# Mutating a nanobody against the ACYPI005005 protein

The starting design is a 126-residue nanobody that sits against a largely helical surface of its target, the ACYPI005005 protein, and touches it with all three complementarity-determining regions (CDRs).

Target sequence: MCKMETETMTFTDMVHDRHKLKQPTKVLLTLSNVLLPKEKITSTPSMLDGLDFETEVDLRIVGCEWIQTAGILLKLPQVAMATGQVLFQRFYYTKSFVRHPMEITAMACTCLASKVEESPRRIRDVINVYHHIRQVLNQKIDYAIGT

Starting nanobody: AVQLQASGGGFVQPGGSLRLSCAASGFIVKYSTIGWFRQAPGKEREFVSAIRWGDGSTYYADSVKGRFTISRDNSKNTVYLQMNSLRAEDTATYYCARARNVRTYGPLTEEQVRVWGQGTQVTVSS

This is the structural model for those sequences.
Amino acid sequence: MCKMETETMTFTDMVHDRHKLKQPTKVLLTLSNVLLPKEKITSTPSMLDGLDFETEVDLRIVGCEWIQTAGILLKLPQVAMATGQVLFQRFYYTKSFVRHPMEITAMACTCLASKVEESPRRIRDVINVYHHIRQVLNQKIDYAIGT
Amino acid sequence: AVQLQASGGGFVQPGGSLRLSCAASGFIVKYSTIGWFRQAPGKEREFVSAIRWGDGSTYYADSVKGRFTISRDNSKNTVYLQMNSLRAEDTATYYCARARNVRTYGPLTEEQVRVWGQGTQVTVSS
């Protein structure tokens, strides 16, 4: 069972969140296919909390990029990475980026997706991979400035 | 309305110190890089320093490294620039600036800035 901590959704909440009206098994597990109502996408909890549209779009893209990168580093199958990205997008359909940090949610989605797709990874390994990604981004900036 | 309010400028002797403040309102600071540019008369505006709000990463122009320190106060949505060992060449109008930081790291460029504050004058003279 994937343990998700802090201010993020529990495993049960992520599975049942906002898909009560739509069967989660009908969601196609592709990187390009998110079957959510457009009205929910254009009036999100993040925008209601005052986050500008362009910043939310960037957060959605970056979060999915981190999930893909983490999945590659964890050697997860493509279906697990796609599931993690879908879970991430759906989480922020009902939750706000202002109240729920993107990185913590992305880690939780990676861990949960690995268990859902029967390719589990230890939470410590997931945390370590995300820490590594952050360090690489910071080192690239320091290198560019220092040279 | 999105606003950056700069304050703390003034007159100081060479070697002295000033602390600039930039109070942010009307936007979520969490996903912002907020910093300072300066412009001396007849010169182009140049980057001074910035802080990436989310992770606290700081960036400095080479000309101010070791003398200036940028910091933030999350409870007040305010960025501070502590300017020590001031020199005559630091004389300029200092502008607070904000950019989105989700996809970008490092110092700010003018093209990245979405919000400019009012300038505050810093004058360093004997």
């Amino acid at each position: 069972m994937c343990k998700m901590e802090t201010e993020t959704m529990t495993f049960t909440d992520m599975v049942h969140d906002r898909h009560k009206l739509k069967q989660p098994t009908k969601v196609l597990l592709t990187l390009s296919n998110v079957l959510l109502p457009k009205e929910k996408i254009t009036s999100t909890p993040s925008m209601l909390d005052g986050l500008d549209f362009e910043t939310e779009v960037d957060l959605r893209i970056v979060g999915c990029e981190w999930i893909q990168t983490a999945g590659i580093l964890l050697k997860l199958p493509q279906v697990a990475m796609a599931t993690g990205q879908v879970l991430f997008q759906r989480f922020y359909y009902t939750k706000s980026f202002v109240r729920h940090p993107m990185e913590i949610t992305a880690m939780a989605c990676t861990c949960l997706a690995s268990k859902v797709e029967e390719s589990p990874r230890r939470i410590r390994d997931v945390i370590n991979v995300y820490h590594h990604i952050r360090q690489v981004l910071n080192q690239k900036i320091d290198y560019a400035i220092g040279t | 309305a999105v606003q950056l309010q700069a304050s703390g400028g003034g007159f100081v002797q060479p070697g002295g110190s000033l602390r600039l403040s930039c109070a942010a309102s009307g936007f979520i600071v969490k996903y912002s890089t907020i910093g300072w540019f300066r412009q001396a008369p007849g010169k182009e505006r140049e980057f001074v320093s910035a802080i990436r709000w989310g992770d606290g990463s700081t960036y400095y122009a080479d000309s101010v490294k070791g003398r200036f320190t940028i910091s933030r106060d999350n409870s007040k949505n305010t960025v501070y620039l502590q300017m020590n060992s001031l020199r005559a060449e630091d004389t300029a109008t200092y502008y607070c600036a904000r950019a989105r930081n989700v996809r970008t790291y490092g110092p700010l460029t003018e093209e990245q800035v979405r919000v400019w504050g009012q300038g505050t004058q810093v004058t360093v003279s004997s």

Residues are numbered sequentially along each chain, without an antibody numbering scheme. Every structure here, and every gain, loss or neutral effect, is a computational estimate rather than a measurement.

In CDR1, I28 rests on target G50, L51 and V98, and K30 hydrogen-bonds to the backbone of that valine. Binder Y31 lies against target T55, L59 and F97 and bonds to the F97 backbone. In CDR2, Y59 touches target I141. CDR3 pairs three arginines with acidic target residues: R98 with D52, R100 with E54 and D58, and R103 with E65. Binder V102 sits on target D58, L59 and V62, while binder Y105 and P107 reach the target stretch from L137 to I145.

1. Here is what V29->F is predicted to do to this binder: it raises affinity. Neither side chain at this CDR1 position keeps contact with the target. Elsewhere, binder K30 settles against target V98 and binder W53 against target L59 and M102, while binder R100 loses its packing on target E54 and T55 and its salt bridge to D58. The larger ring may act indirectly, by repositioning the loops. This mutant becomes the current lead.

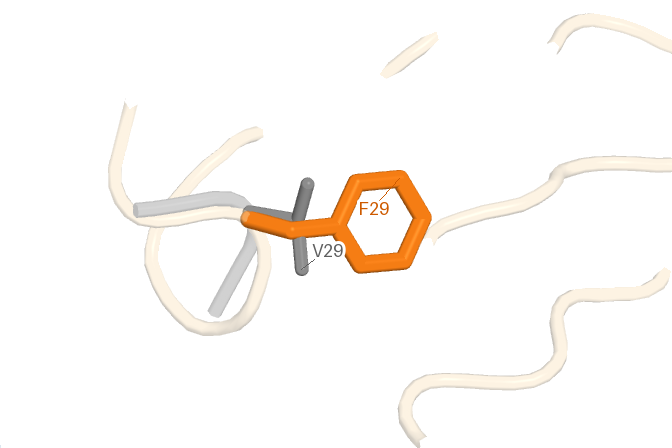
V29->F, with no target residue near enough to draw; close-ups show the old side chain in gray, the new one in orange and target residues in blue. Each close-up shows one of several predicted models, with close polar atoms joined by dashes; only those that persist from model to model count as bonds in the text.

2. If S57->M + Y105->M is made, the binder is expected to bind about as well as the current lead. In CDR2, S57 hydrogen-bonds to target N138, whereas methionine only leans on it. In CDR3, position 105 moves from target L137 to I141. Binder D55 also loses its bond to target N138, while binder N101 and R114 pick up target D58 and D52, respectively. The gains and losses may cancel, and neither mutation is kept.

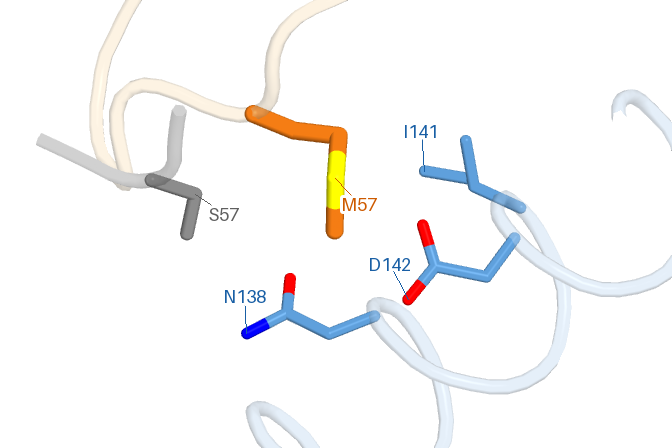
S57->M beside target N138, I141 and D142.

3. Our model suggests that K30->E severely hinders recognition of the target. The lysine touches target V98 and bonds to its backbone, but the mutant cannot be placed reliably, so its contacts are unknown. One plausible cause is the reversal of charge, since glutamate faces a binding site that already carries several acidic residues. The current lead keeps K30.

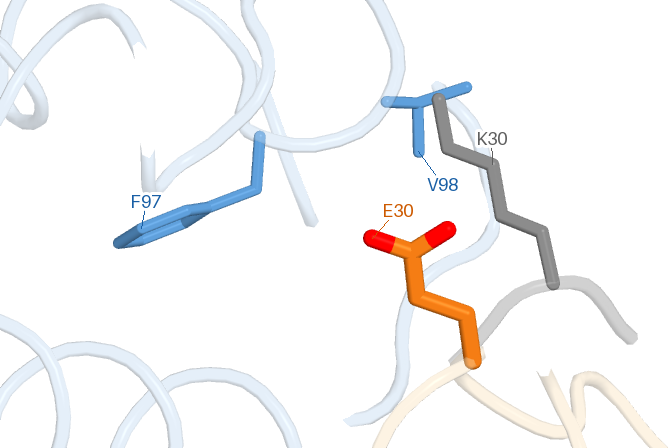
K30->E with target F97 and V98.

4. The binder bearing R52->L is predicted to perform much like the current lead. Neither arginine nor leucine at this CDR2 position makes a lasting contact with the target, which suggests that the interface has little need of this positive charge. The mutation is not carried forward.

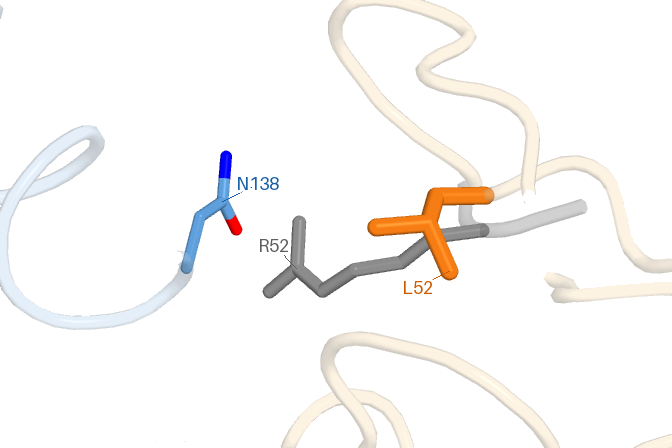
R52->L near target N138.

5. Here is the computed effect of W53->F + P107->H: it lowers affinity sharply. In the current lead, W53 of CDR2 lies on target L59 and M102, while P107 of CDR3 has no stable partner. The mutant yields no dependable binding arrangement. Phenylalanine may be too small to replace the tryptophan, or losing proline may loosen CDR3, and the pair does not separate these possibilities. Both are discarded.

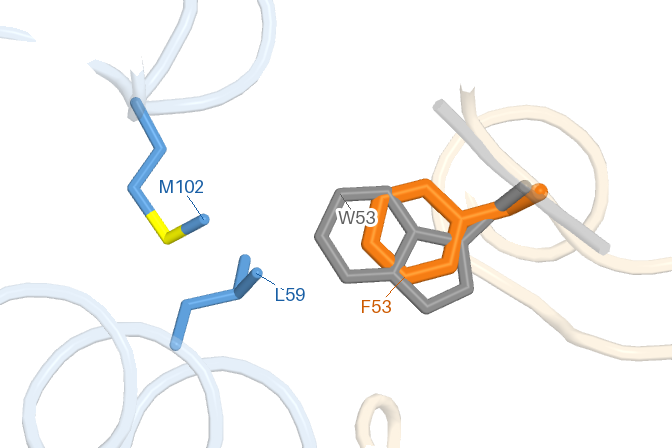
W53->F with target L59 and M102.

6. If R52->Q + D55->L is made, the binder is predicted to bind the target better. Both positions are in CDR2, and position 52 still has no persistent contact. Leucine at 55 touches target R134, as aspartate does, but gives up the hydrogen bond to target N138. These contacts do not explain the gain, and neither mutation can be credited alone. Both join V29->F in the current lead.

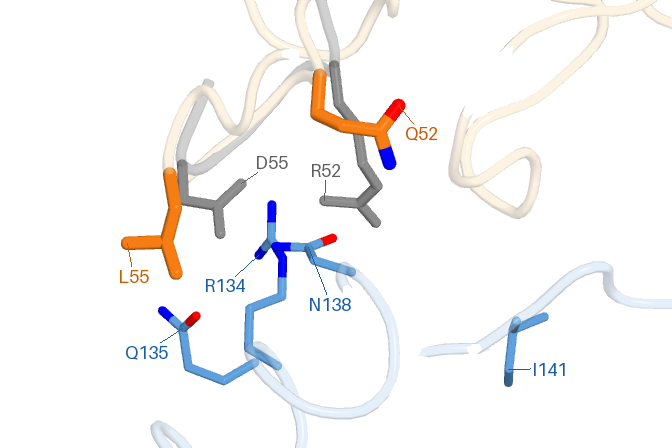
R52->Q + D55->L with target R134, Q135, N138 and I141.

7. Our model suggests that Y31->V greatly impairs recognition. This CDR1 tyrosine lays its ring against target L59 and F97 and hydrogen-bonds to the backbone of target F97 and M102. With valine, no trustworthy complex emerges. A short, nonpolar side chain probably can neither span the same surface nor replace the polar contacts. Y31 stays.

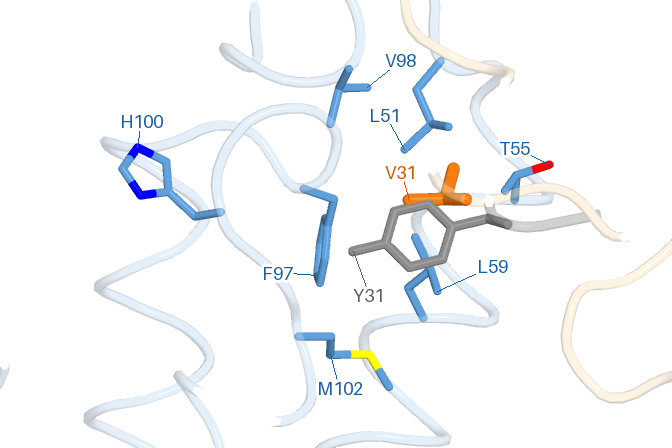
Y31->V among target L51, T55, L59, F97, V98, H100 and M102.

8. The binder bearing R98->K + R103->Y falls far below the current lead in the predictions. Binder R98 forms a salt bridge with target D52, and binder R103 forms one with target E65 while touching V62. Where the mutant would sit is uncertain. Lysine keeps its charge with less reach, and tyrosine has no charge, so either could weaken the pairing of CDR3 with this acidic surface. Both arginines are retained.

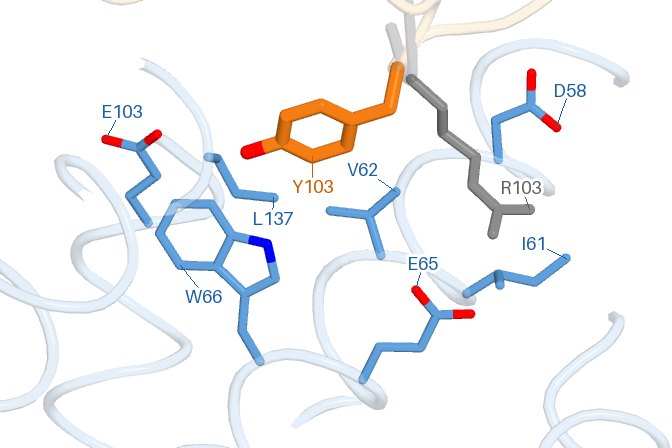
R103->Y with nearby target residues, including D58, I61, V62 and E65.

9. Here is what V102->I does in the model: it raises affinity. Isoleucine keeps valine's contacts with D58 and L59 on a target helix, and its backbone now hydrogen-bonds to target D58. Binder W53 also gains contact with target V62, binder R103 reaches target I61, and binder R98 bonds to target T55. One extra methylene group seems to seat CDR3 more snugly while preserving its hydrophobic character. The current lead takes on I102.

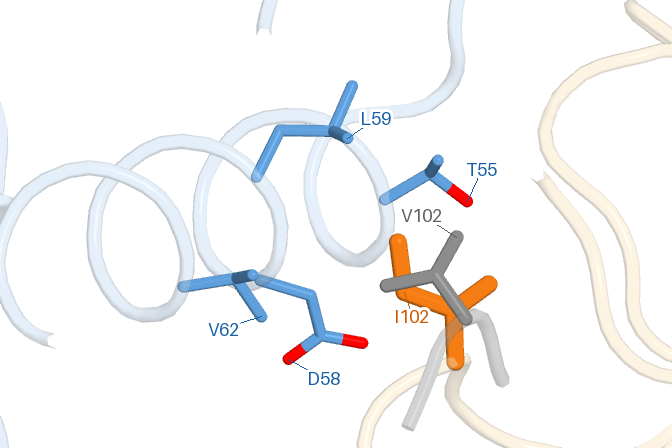
V102->I against target T55, D58, L59 and V62.

10. If T104->V is made, the binder is expected to bind less well. Neither residue at this CDR3 position holds on to the target, and neighboring Y105 even gains a contact with target I141, so the contacts do not account for the decline. Because the two side chains are similar in shape, the threonine hydroxyl may help organize the loop. T104 remains.

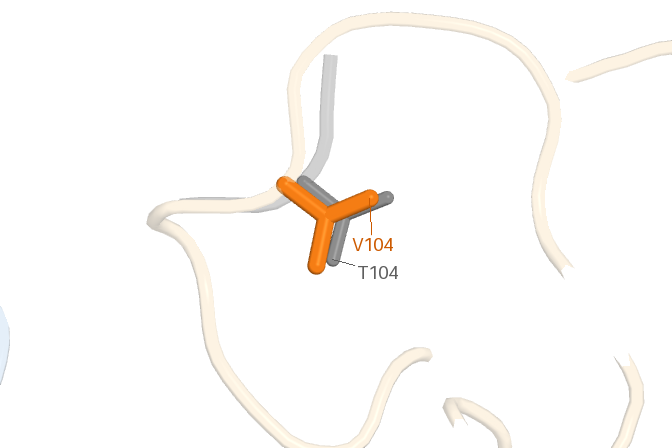
T104->V, with no target residue within drawing range.

11. Our model suggests that F29->L + P107->K strongly hinders recognition. Neither position engages the target consistently, before or after. However, binder K30 loses its bond to the backbone of target V98, and binder R103 leaves target V62. Altered loop shapes could explain this, although the share of each mutation is unknown. The pair is dropped.

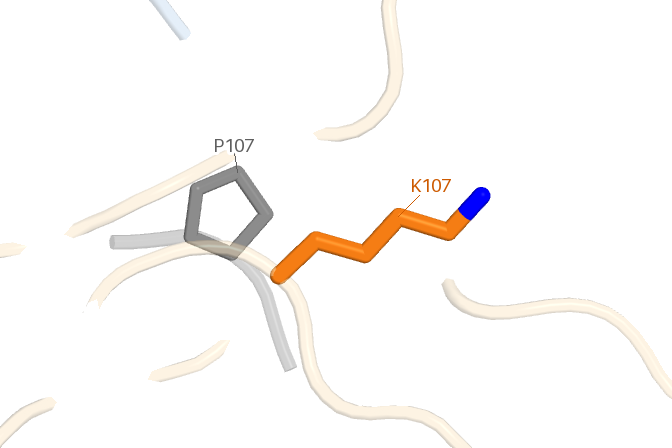
P107->K, with no target residue close enough to show.

12. The binder bearing I102->K is predicted to underperform the current lead by a wide margin. Isoleucine fits against target D58 and L59, with a backbone hydrogen bond to D58, whereas the lysine mutant finds no convincing placement. Although that aspartate might seem a natural partner for lysine, the site probably needs compact hydrophobic packing and accommodates a long, charged chain poorly. I102 is kept.

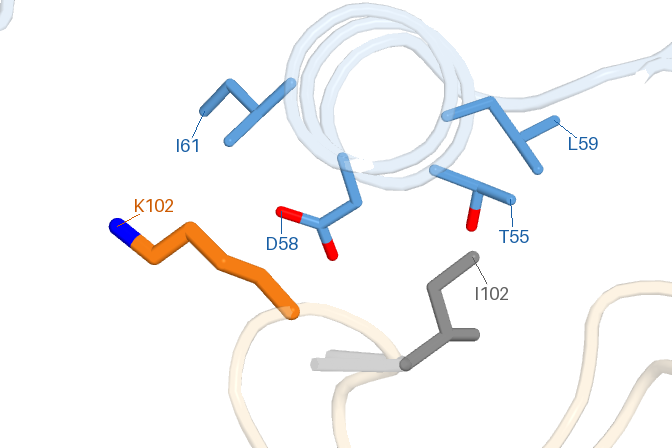
I102->K laid onto the earlier design's pose, with target T55, D58, L59 and I61.

13. Here is the predicted effect of T109->S: it leaves affinity about the same. Neither residue has a regular target partner at this CDR3 position. Serine keeps the hydroxyl, and the missing methyl group appears to matter little. The current lead is unchanged.

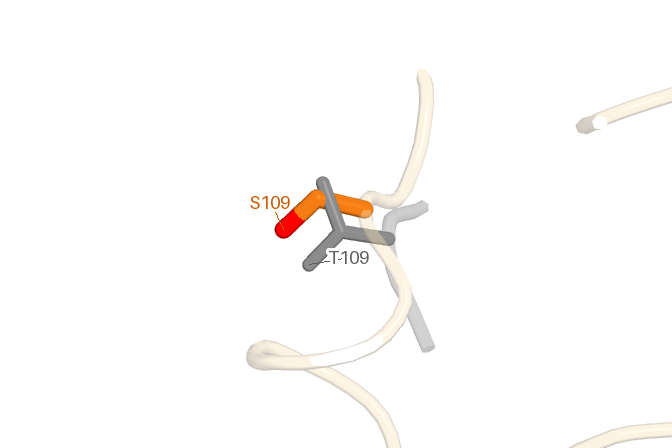
T109->S, with no target residue near enough to appear.

14. If L55->W + R103->H is made, the binder is predicted to bind worse. Leucine at 55 touches target R134 and N138, while tryptophan spreads over target W66, E103, R134 and L137 and hydrogen-bonds to E103. Histidine at binder position 103 keeps arginine's contacts with target D58, I61 and V62. Meanwhile, binder Y31 loses its bond to the target M102 backbone, and binder Y105 shifts from target L137 to I141. The bulky ring may displace useful contacts, or the mostly neutral histidine may suit the acidic helix less well. Neither mutation is adopted.

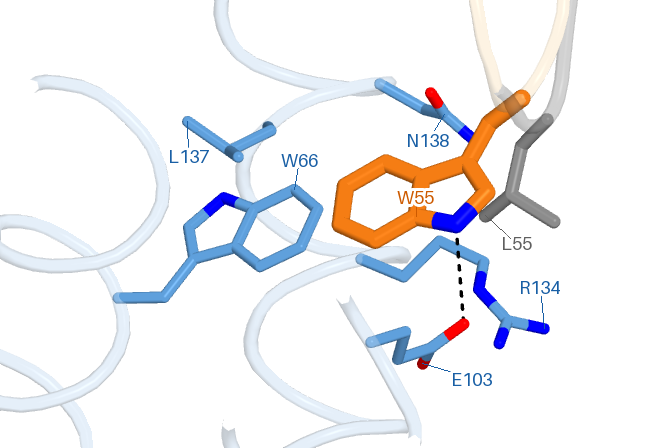
L55->W with target W66, E103, R134, L137 and N138.

15. Our model suggests that K30->Q + L55->D enhances recognition of the target. Glutamine gives up lysine's bond to the target V98 backbone and only grazes target F97, V98 and P101. The restored aspartate stays against target R134 and replaces leucine's packing on target N138 with a hydrogen bond. Binder W53 leaves target L59 and V62 and bonds through its backbone to target R134. Binder I102 gains target V62, and binder R98 loses its bond to target T55. Aspartate plausibly suits its polar neighbors, but its contribution cannot be separated from that of glutamine. Both mutations are carried forward.

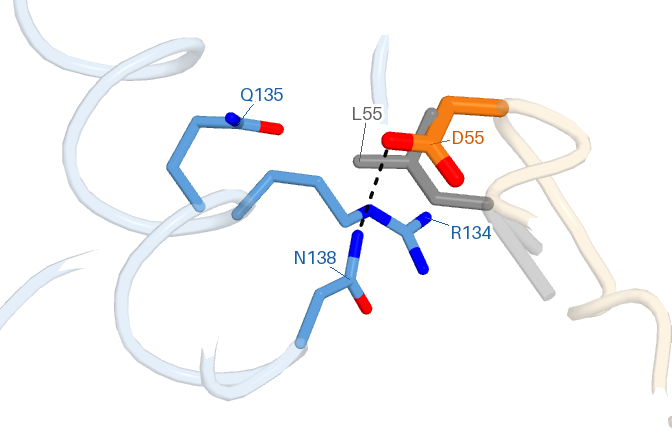
L55->D beside target R134, Q135 and N138.

This last mutant is the best design overall, and its predicted binding is far better than that of the start, with a confidently modelled interface. Since position 55 has returned to aspartate, the net change is V29->F + K30->Q + R52->Q + V102->I.

Final nanobody: AVQLQASGGGFVQPGGSLRLSCAASGFIFQYSTIGWFRQAPGKEREFVSAIQWGDGSTYYADSVKGRFTISRDNSKNTVYLQMNSLRAEDTATYYCARARNIRTYGPLTEEQVRVWGQGTQVTVSS

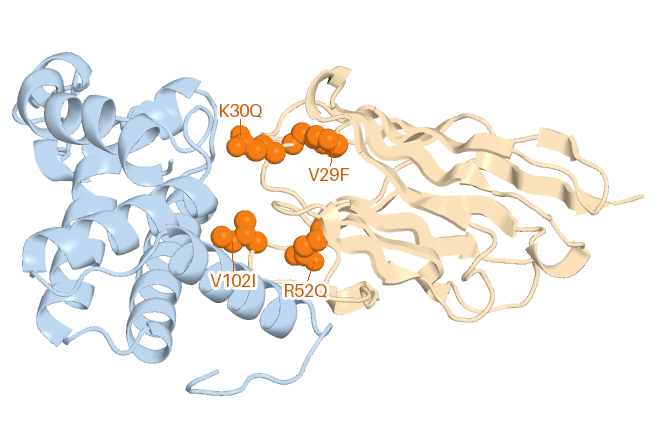
The whole final complex, with the target in pale blue, the binder in pale orange and side chains that differ from the start as orange spheres.

For this target, the predictions favor a hydrophobic center bordered by polar contacts. At the center, binder I102 covers target D58, L59 and V62, and binder Y31 combines ring packing on target L59 and F97 with bonds to the target backbone. Binder I28 extends the packing to target G50, L51 and V98, and binder Y105 to target L137. In CDR2, W53 lies against target R134, while D55, S57 and Y59 hydrogen-bond to target N138, although leucine is also accommodated at 55. In CDR3, R103 supplies a positive charge for target D58. Phenylalanine is favored at binder position 29 even without a direct contact.

The predictions argue against glutamate at binder position 30, valine at 31 or 104, and lysine at 102. They also suggest keeping binder W53, R98, R103 and P107 and avoiding tryptophan at 55, though that evidence comes only from paired mutations.